Interviewer: The target is a lipoprotein from Bacillus: MTRTIWTCLFMLLLATSLCACQSVQQFESKRPSAEEVLALDEQADLFQWGKTVYEANVDWTHQLTVTKDQQLGVIQKTAAKHFHHGTATHLKKGTAIYSVKERNDLLIAELNGQIIIYAAHAEG

The starting nanobody, numbered sequentially like the target, is: EVQLVESGGGLVQAGGSLRLSCAASGSISDDDIVGWYRQAPGKQRVVVASIAGEDDTYYSNSVKGRFTISRDNAKNTVYLQMNSLKPEDTAVYYCWLWRGYGDRYWGQGTQVTVSS

Folding the sequences together gives this model.
């Protein structure tokens, strides 16, 4: 009698924990689109590279040492909407984009001999 | 982990053509960017061409109009068709796969030598 009640309570607790975890994990697993980022911050300086959005002026990047790695390509288009690979809100067409040696979540734009650090809006 | 193997390099006369291949040991996804890079003796490795997804291509100014990058997803292979070759194109050509937030992979390189 008492064992059956104990086992049911154990199974109930396990089920509720799984439901809560799934809700949190699903929210954190999506990479935001450029349109989603801009809906929250219309002034964001960003571009899409591959399927990931990269944003400038992120506070935690200001203290980092970054080294240019490889040129990946250039910004293809400046636009406010309809983002694809190489579409930027502020960077001009032809701006060179580089990988960063130290981290996989940063890119560098080179503009007029100066670098601008862009951080990934990565999932989770 | 992905291994990249370049092939198709060699010696060619100026004005000639070569086709480089980069075979990947695993799938190349739509999120990947694959590029061709070259390094001439005593110089830095520089981008030649890259492809994102199916057809988002970039070419350096020195090769634009002469070189064409393409991919064959069924074969997990990226190509560089090099036409109207010049002595200045002489270099080791490397394939590079950039997996965005993830890992990065280099090939071993293939020599291209263009004689005048």
């Amino acid at each position: 009698m008492t064992r059956t009640i104990w086992t049911c309570l154990f199974m109930l607790l396990l089920a509720t924990s799984l439901c809560a975890c799934q809700s949190v994990q699903q929210f954190e697993s999506k990479r935001p689109s450029a349109e989603e980022v801009l809906a929250l911050d219309e002034q964001a300086d960003l571009f899409q590279w591959g399927k990931t959005v990269y944003e400038a002026n992120v506070d935690w990047t200001h203290q980092l040492t970054v080294t240019k790695d490889q040129q990946l390509g250039v910004i293809q288009k400046t636009a406010a909407k309809h983002f694809h690979h190489g579409t930027a809100t502020h960077l001009k067409k032809g701006t060179a984009i580089y990988s960063v040696k130290e981290r996989n979540d940063l890119l560098i734009a080179e503009l007029n001999g100066q670098i601008i650090i862009y951080a990934a809006h990565a999932e989770g | 982990e992905v291994q990249l193997v370049e092939s198709g390099g060699g010696l060619v006369q100026a004005g000639g053509s070569l086709r480089l291949s980069c075979a990947a040991s695993g799938s190349i996804s739509d999120d990947d960017i694959v590029g061709w890079y070259r390094q001439a003796p005593g110089k830095q490795r520089v981008v030649v061409a890259s492809i994102a997804g199916e057809d988002d291509t970039y070419y350096s100014n020195s090769v634009k109009g002469r070189f064409t990058i393409s991919r064959d997803n069924a074969k997990n292979t990226v190509y560089l068709q090099m036409n109207s070759l010049k002595p200045e194109d002489t270099a080791v050509y490397y394939c590079w796969l950039w997996r965005g937030y993830g890992d990065r992979y280099w090939g071993q390189g293939t020599q291209v030598t263009v004689s005048s």

The structures and effects we discuss come from a predictive model, not from measurement, and real binding may differ.

Interviewer: What does W96→I/D103→N do to binding?

Designer: It is predicted to impair binding severely. In the CDR3 loop, W96 rests against the target's Q70 and L72, while D103 only grazes target N104. Neither replacement keeps a steady contact. Isoleucine may be too small to fill in for the ring, though neither change is tested alone.

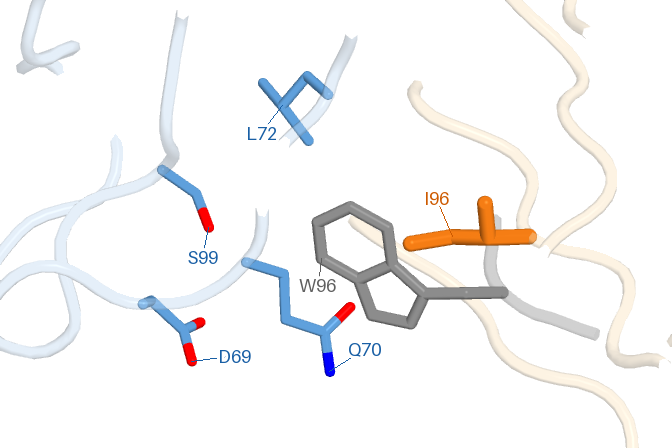
W96→I near target Q70 and L72, with the old side chain gray, the new one orange and target residues blue. The close-ups each come from a single predicted structure, whose polar contacts are dashed; the description keeps to bonds found in a majority of the models.

Interviewer: Should A52→D/E54→D strengthen or weaken binding?

Designer: It is predicted to weaken it greatly, and the mutant has no reliable placement. In CDR2, A52 touches target H85, while E54 has no lasting contact. A charge pressed against H85 could be costly, but that is an inference.

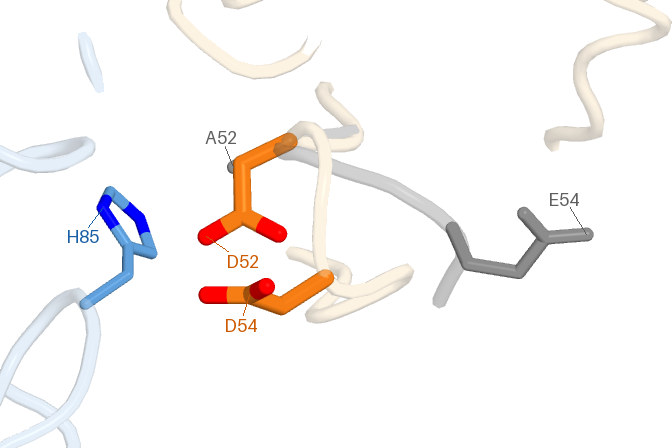
A52→D/E54→D laid onto the earlier pose, beside target H85.

Interviewer: Would Y58→E/Y101→K be worth keeping?

Designer: No, predicted binding falls sharply, with no trustworthy pose. Y58 covers target G73 and V74 and hydrogen-bonds to Q71, while Y101 lies against target D105 and A122. Trading both rings for flexible, charged chains probably sacrifices that packing.

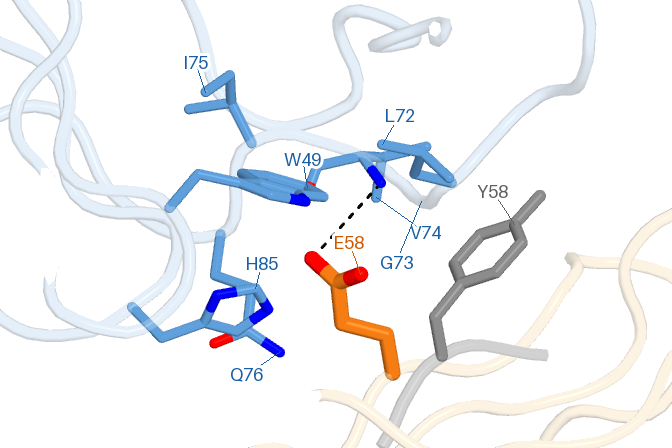
Y58→E near target G73, V74 and Q76.

Interviewer: Does D31→Y/R104→K improve affinity?

Designer: No, modelled affinity drops a long way. In CDR1, D31 forms a salt bridge with target R31, and the tyrosine finds no steady contact here. Binder R104 pairs with target D69 and hydrogen-bonds to V100, R103 and N104, whereas lysine merely brushes S99. It keeps the charge without reproducing arginine's network.

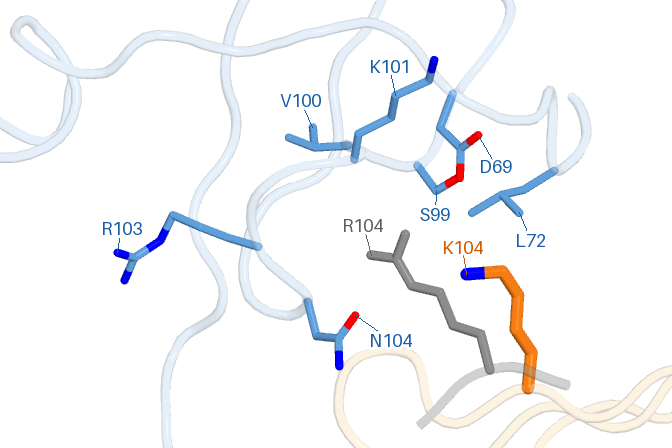
R104→K among target D69, S99, V100, R103 and N104.

Interviewer: Is G100→Y/G102→S predicted to bind more strongly?

Designer: No, it appears to bind more weakly. The tyrosine adds contact with target R31 and T52, and S102 keeps the backbone hydrogen bond to target N104, so the contacts don't explain the decline. The loop may depend on a shape that one of these glycines allows.

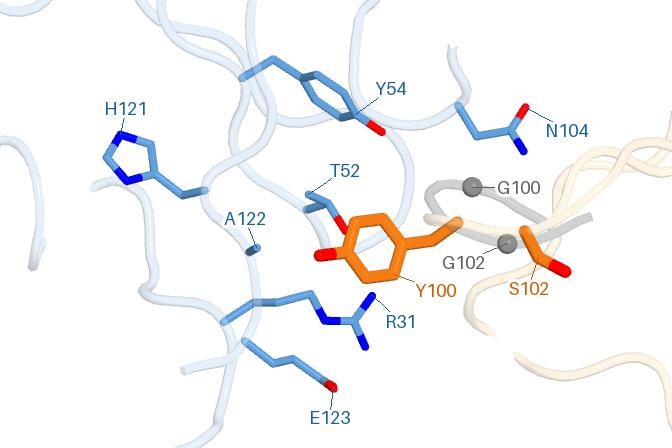
G100→Y/G102→S near target R31, T52 and N104.

Interviewer: Should S50→I/A52→W/Y58→N bind worse than the running best?

Designer: Yes, far worse in the prediction, which cannot place it with confidence. Isoleucine lacks the hydroxyl that bonds S50 to the backbone of target L72, tryptophan adds bulk beside target H85, and asparagine removes the ring over G73 and V74. Any of these could contribute.

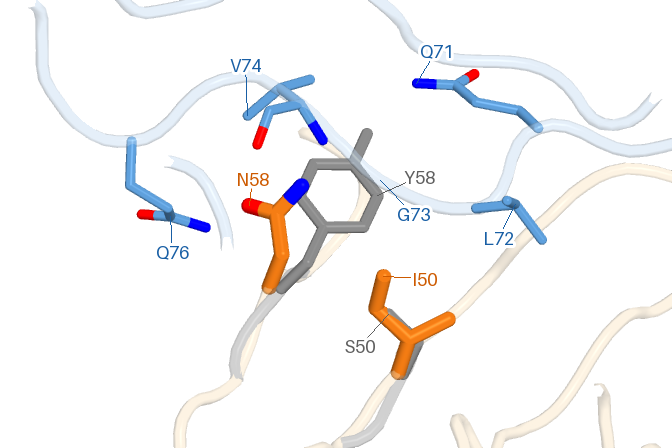
S50→I and Y58→N laid onto the earlier pose, along target Q71 to V74.

Interviewer: How does D56→N/W96→F/R104→Y affect binding?

Designer: Expected binding suffers badly. N56 loosens the contact with target H85, and F96 keeps target L72 but loses Q70. Y104 still hydrogen-bonds to target D69, but without arginine's charge or other bonds. Binder S50 and Y58 also lose their hydrogen bonds, and new packing elsewhere apparently doesn't compensate.

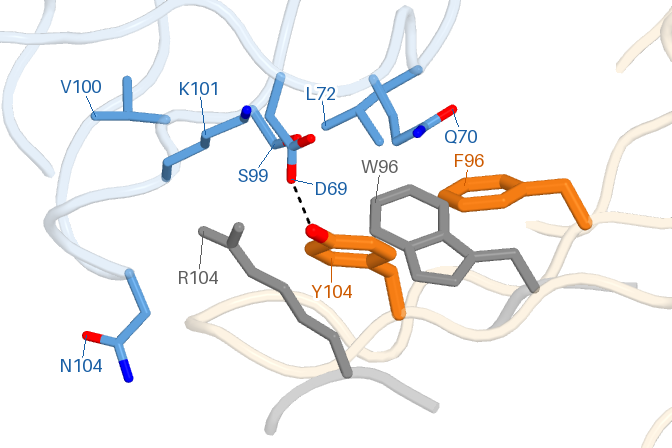
W96→F and R104→Y near target D69, Q70 and L72.

Interviewer: Which way does I33→L/A52→D/Y58→F move binding?

Designer: Steeply down, by the prediction, with no dependable pose. Leucine reshapes the side chain touching target W49, and phenylalanine removes the hydroxyl bonded to target Q71. Aspartate again sits at binder position 52, which makes it a suspect without isolating it.

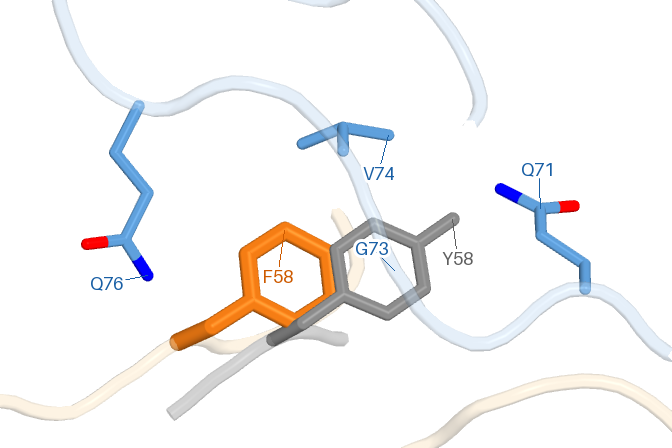
Y58→F near target Q71, G73 and V74.

Interviewer: Is D31→Y/G100→P/D103→G worth adopting?

Designer: Yes, predicted binding improves, and this becomes the running best. Y31 gives up the salt bridge but now lies against target R31 and K51, whose long side chains suit an aromatic face. G103 gains a backbone hydrogen bond to target N104. P100 touches the target only lightly, as glycine did, but may steady the loop. Since D31→Y also appears in a much weaker mutant, the credit belongs to the combination.

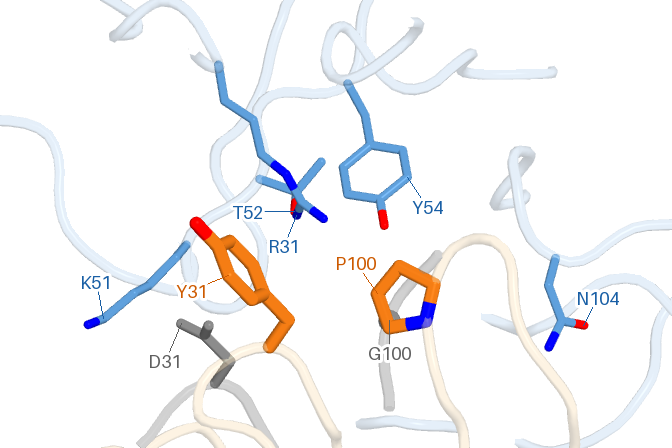
D31→Y and G100→P near target R31, K51, Y54 and N104.

Interviewer: Does Y31→Q/P100→S raise affinity?

Designer: No, computed affinity falls heavily. Q31 hydrogen-bonds to target R31 and S100 to target T52, but the ring's packing disappears, and binder Y101 loses its hold on target N104, D105 and A120. Removing proline may let the loop shift.

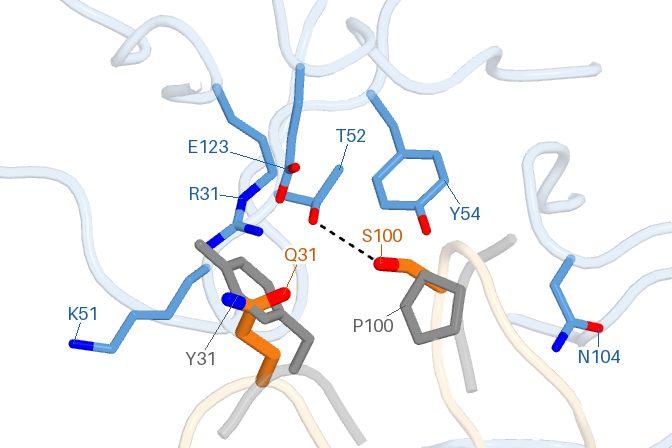
Y31→Q/P100→S near target R31, K51 and T52.

Interviewer: Would I33→L/G102→A bind more tightly?

Designer: No, it is predicted to bind far more weakly, and its position is uncertain. I33 touches target W49, and the G102 backbone bonds to target N104. Moving a branch and adding a methyl group seem modest, so one or both sites may have strict shape requirements.

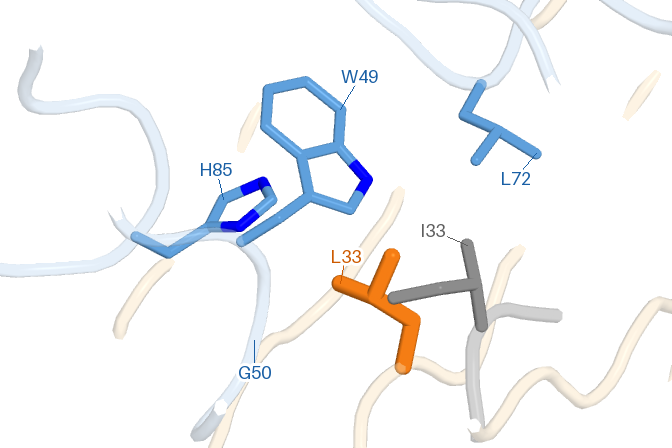
I33→L near target W49, G50 and H85.

Interviewer: Should A52→S/R104→L fall behind the running best?

Designer: No, it is expected to bind better, and becomes the running best. S52 stays against target H85. L104 abandons the D69 salt bridge and its accompanying hydrogen bonds to settle against target Q70 and L72, while binder I33 gains target G50 and H85. Nonpolar packing seems able to replace arginine's network, although serine may contribute too.

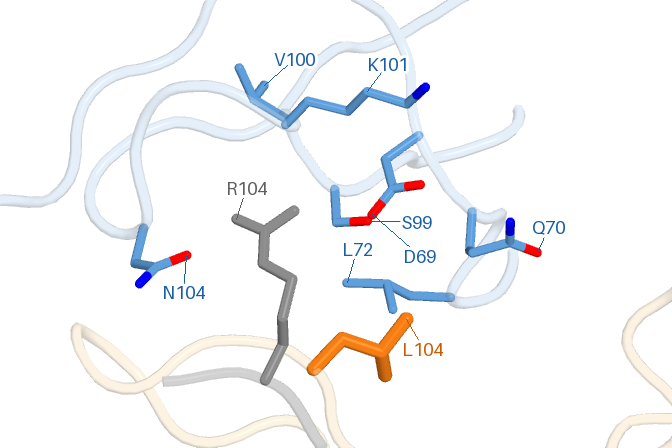
R104→L near target D69, Q70 and L72.

Interviewer: What does D56→E/Y58→F do?

Designer: It leaves predicted binding about the same, so the running best stays. E56 still meets target H85, and F58 still covers G73 and V74. The tyrosine's bond to target Q71 is already absent in the running best, so the ring appears to be the useful part.

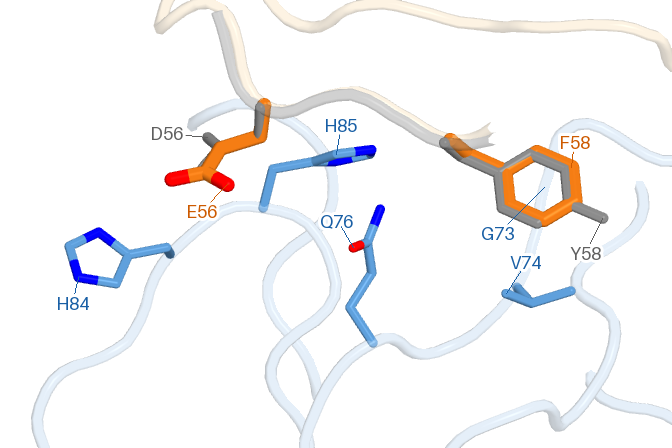
D56→E/Y58→F near target G73, V74 and H85.

Interviewer: Is D30→P/G102→P likely to strengthen or weaken binding?

Designer: The prediction is much weaker binding. D30 has a salt bridge to target K51 in the running best, and proline can only touch that lysine. P102 makes a backbone bond to target N104, but its neighbour Y101 loses target A120 and H121, perhaps because the loop is constrained differently.

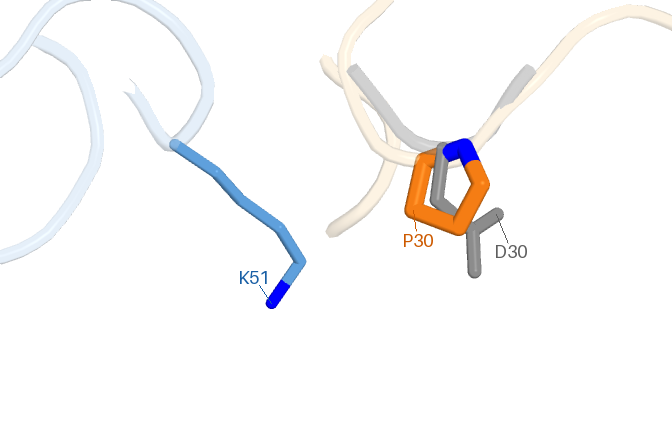
D30→P beside target K51.

Interviewer: Would you keep Y31→D/W98→S/G102→P?

Designer: No, modelled binding declines steeply. D31 restores the salt bridge to target R31, and P102 again bonds to target N104. But W98 lies against target L72, S99 and L107, and serine holds none of them. Uncovering that largely hydrophobic patch is a plausible cost, alongside replacing the glycine.

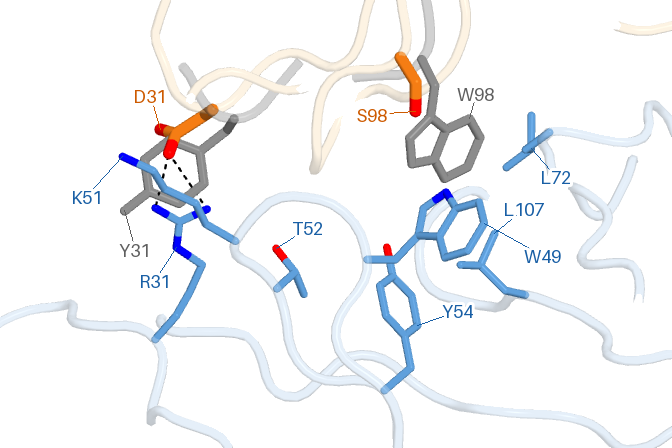
Y31→D and W98→S near target R31, K51, L72 and L107.

Interviewer: Does D30→S/Y101→K/L104→D help affinity?

Designer: No, predicted affinity is far lower. S30 reduces the salt bridge with target K51 to a hydrogen bond. K101 keeps several of tyrosine's contacts but loses target A120 and H121. D104 gives up leucine's packing and brings a negative charge close to target D69, which probably repels it.

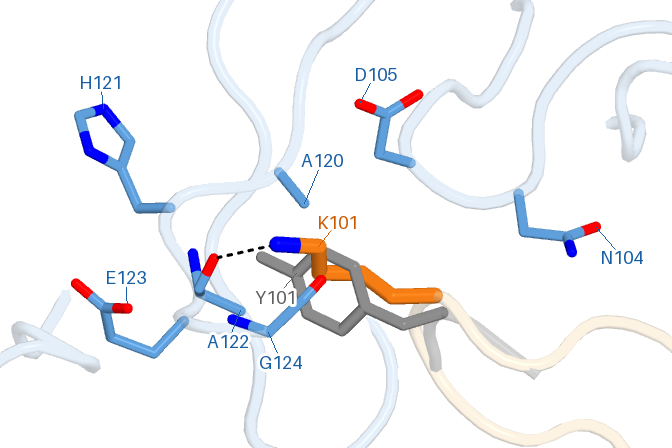
Y101→K near target D105 and A120 to E123.

Interviewer: Should S52→T/Y101→R bind more strongly?

Designer: No, it appears comparable in the prediction, and isn't carried forward. Binder T52 keeps target H85. R101 retains the backbone bond to target N104 and lies against D105 and A120, though it loses H121 and A122. Its flat end may partly stand in for the ring.

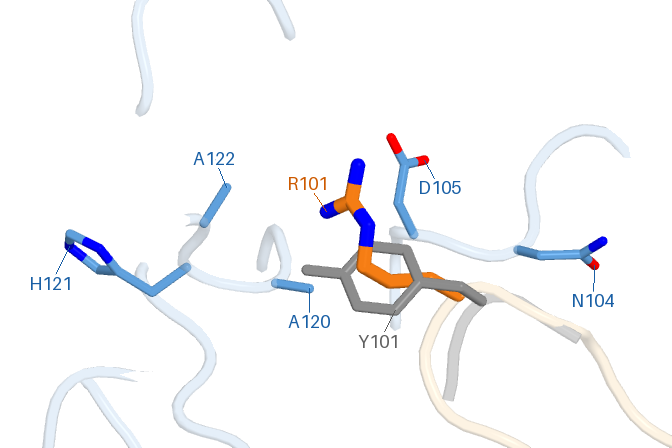
Y101→R near target N104, D105, A120 and A122.

Interviewer: Is Y31→D/S52→Y expected to bind worse than the running best?

Designer: No, it is expected to bind about equally, so the running best holds. D31 pairs with target R31 and hydrogen-bonds to the K51 backbone, while Y52 reaches target G50 as well as H85. Position 52 can therefore take a ring, and position 31 appears workable with either a charge or an aromatic face.

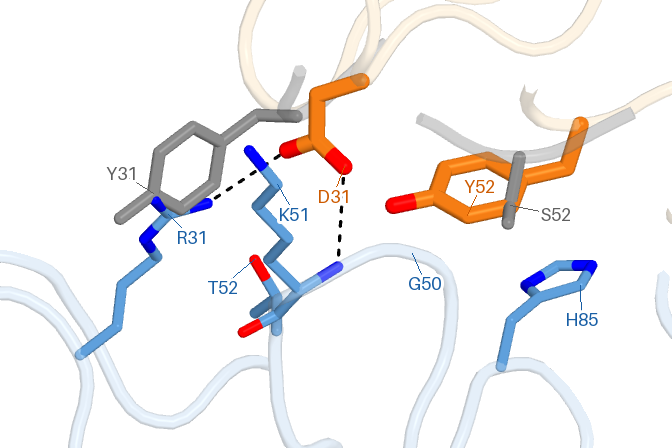
Y31→D/S52→Y near target R31, G50, K51 and H85.

Interviewer: What happens to binding with W98→F/Y101→F?

Designer: Predicted binding improves, making this the running best. F98 keeps target L72 and L107 and exchanges S99 for W49. F101 loses the hydrogen bonds to the target's H121 and A122 backbone, but keeps its packing and its backbone bond to N104, and adds target R31. The less polar rings may fit more snugly, though their contributions can't be separated.

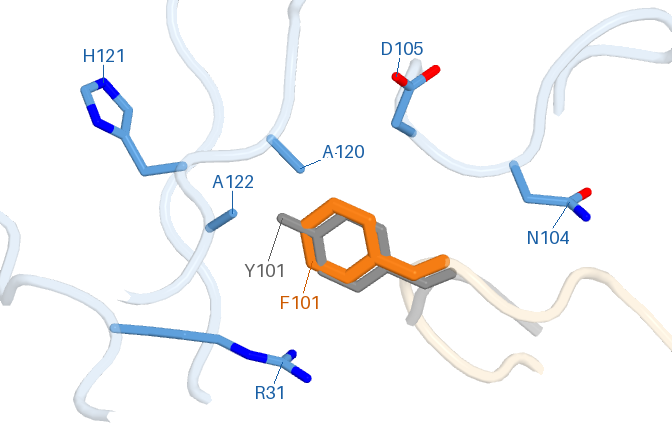
Y101→F near target R31, D105, A120 and A122.

Interviewer: Which design is best overall?

Designer: That one, carrying D31→Y/A52→S/W98→F/G100→P/Y101→F/D103→G/R104→L. It is predicted to bind far better than the start, with a confidently modelled interface. Its sequence is: EVQLVESGGGLVQAGGSLRLSCAASGSISDYDIVGWYRQAPGKQRVVVASISGEDDTYYSNSVKGRFTISRDNAKNTVYLQMNSLKPEDTAVYYCWLFRPFGGLYWGQGTQVTVSS

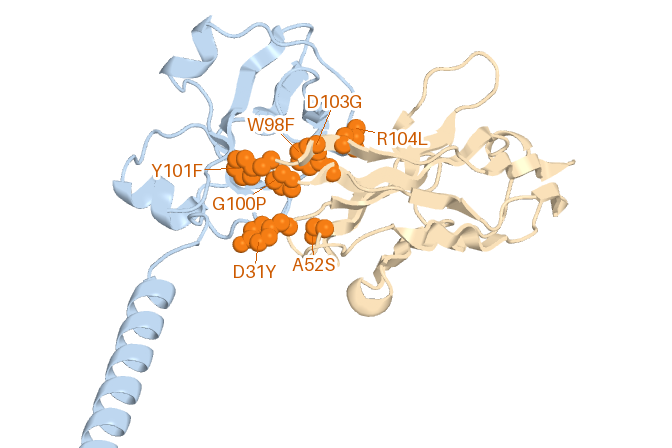
The final complex, with the target pale blue, the binder pale orange and the changed side chains as orange spheres.

Interviewer: What does this target want from a binder?

Designer: The predictions favor aromatic and nonpolar cover over the target's W49, L72 and L107, supplied by the binder's I33, W96, F98 and L104. Framework residues Y37, V47 and W106 extend the interface over target Q70 and Q71. They also favor a ring at binder position 58 over target G73 and V74, and a ring or arginine at 101 against target D105 and A120.

Binder position 31 suits tyrosine or aspartate beside target R31 and K51, and position 52 accepts several uncharged side chains against target H85. In CDR3, the favored combination has proline at 100 and glycines at 102 and 103.

The predictions argue against aspartate at binder positions 52 or 104, leucine at 33, lysine at 101, serine at 98, shrinking W96 and replacing G102. Each of those occurs alongside other changes, so they are cautions rather than isolated effects. Extra polar bonds do not reliably raise predicted affinity here, and the improved mutants each give some up while gaining close packing.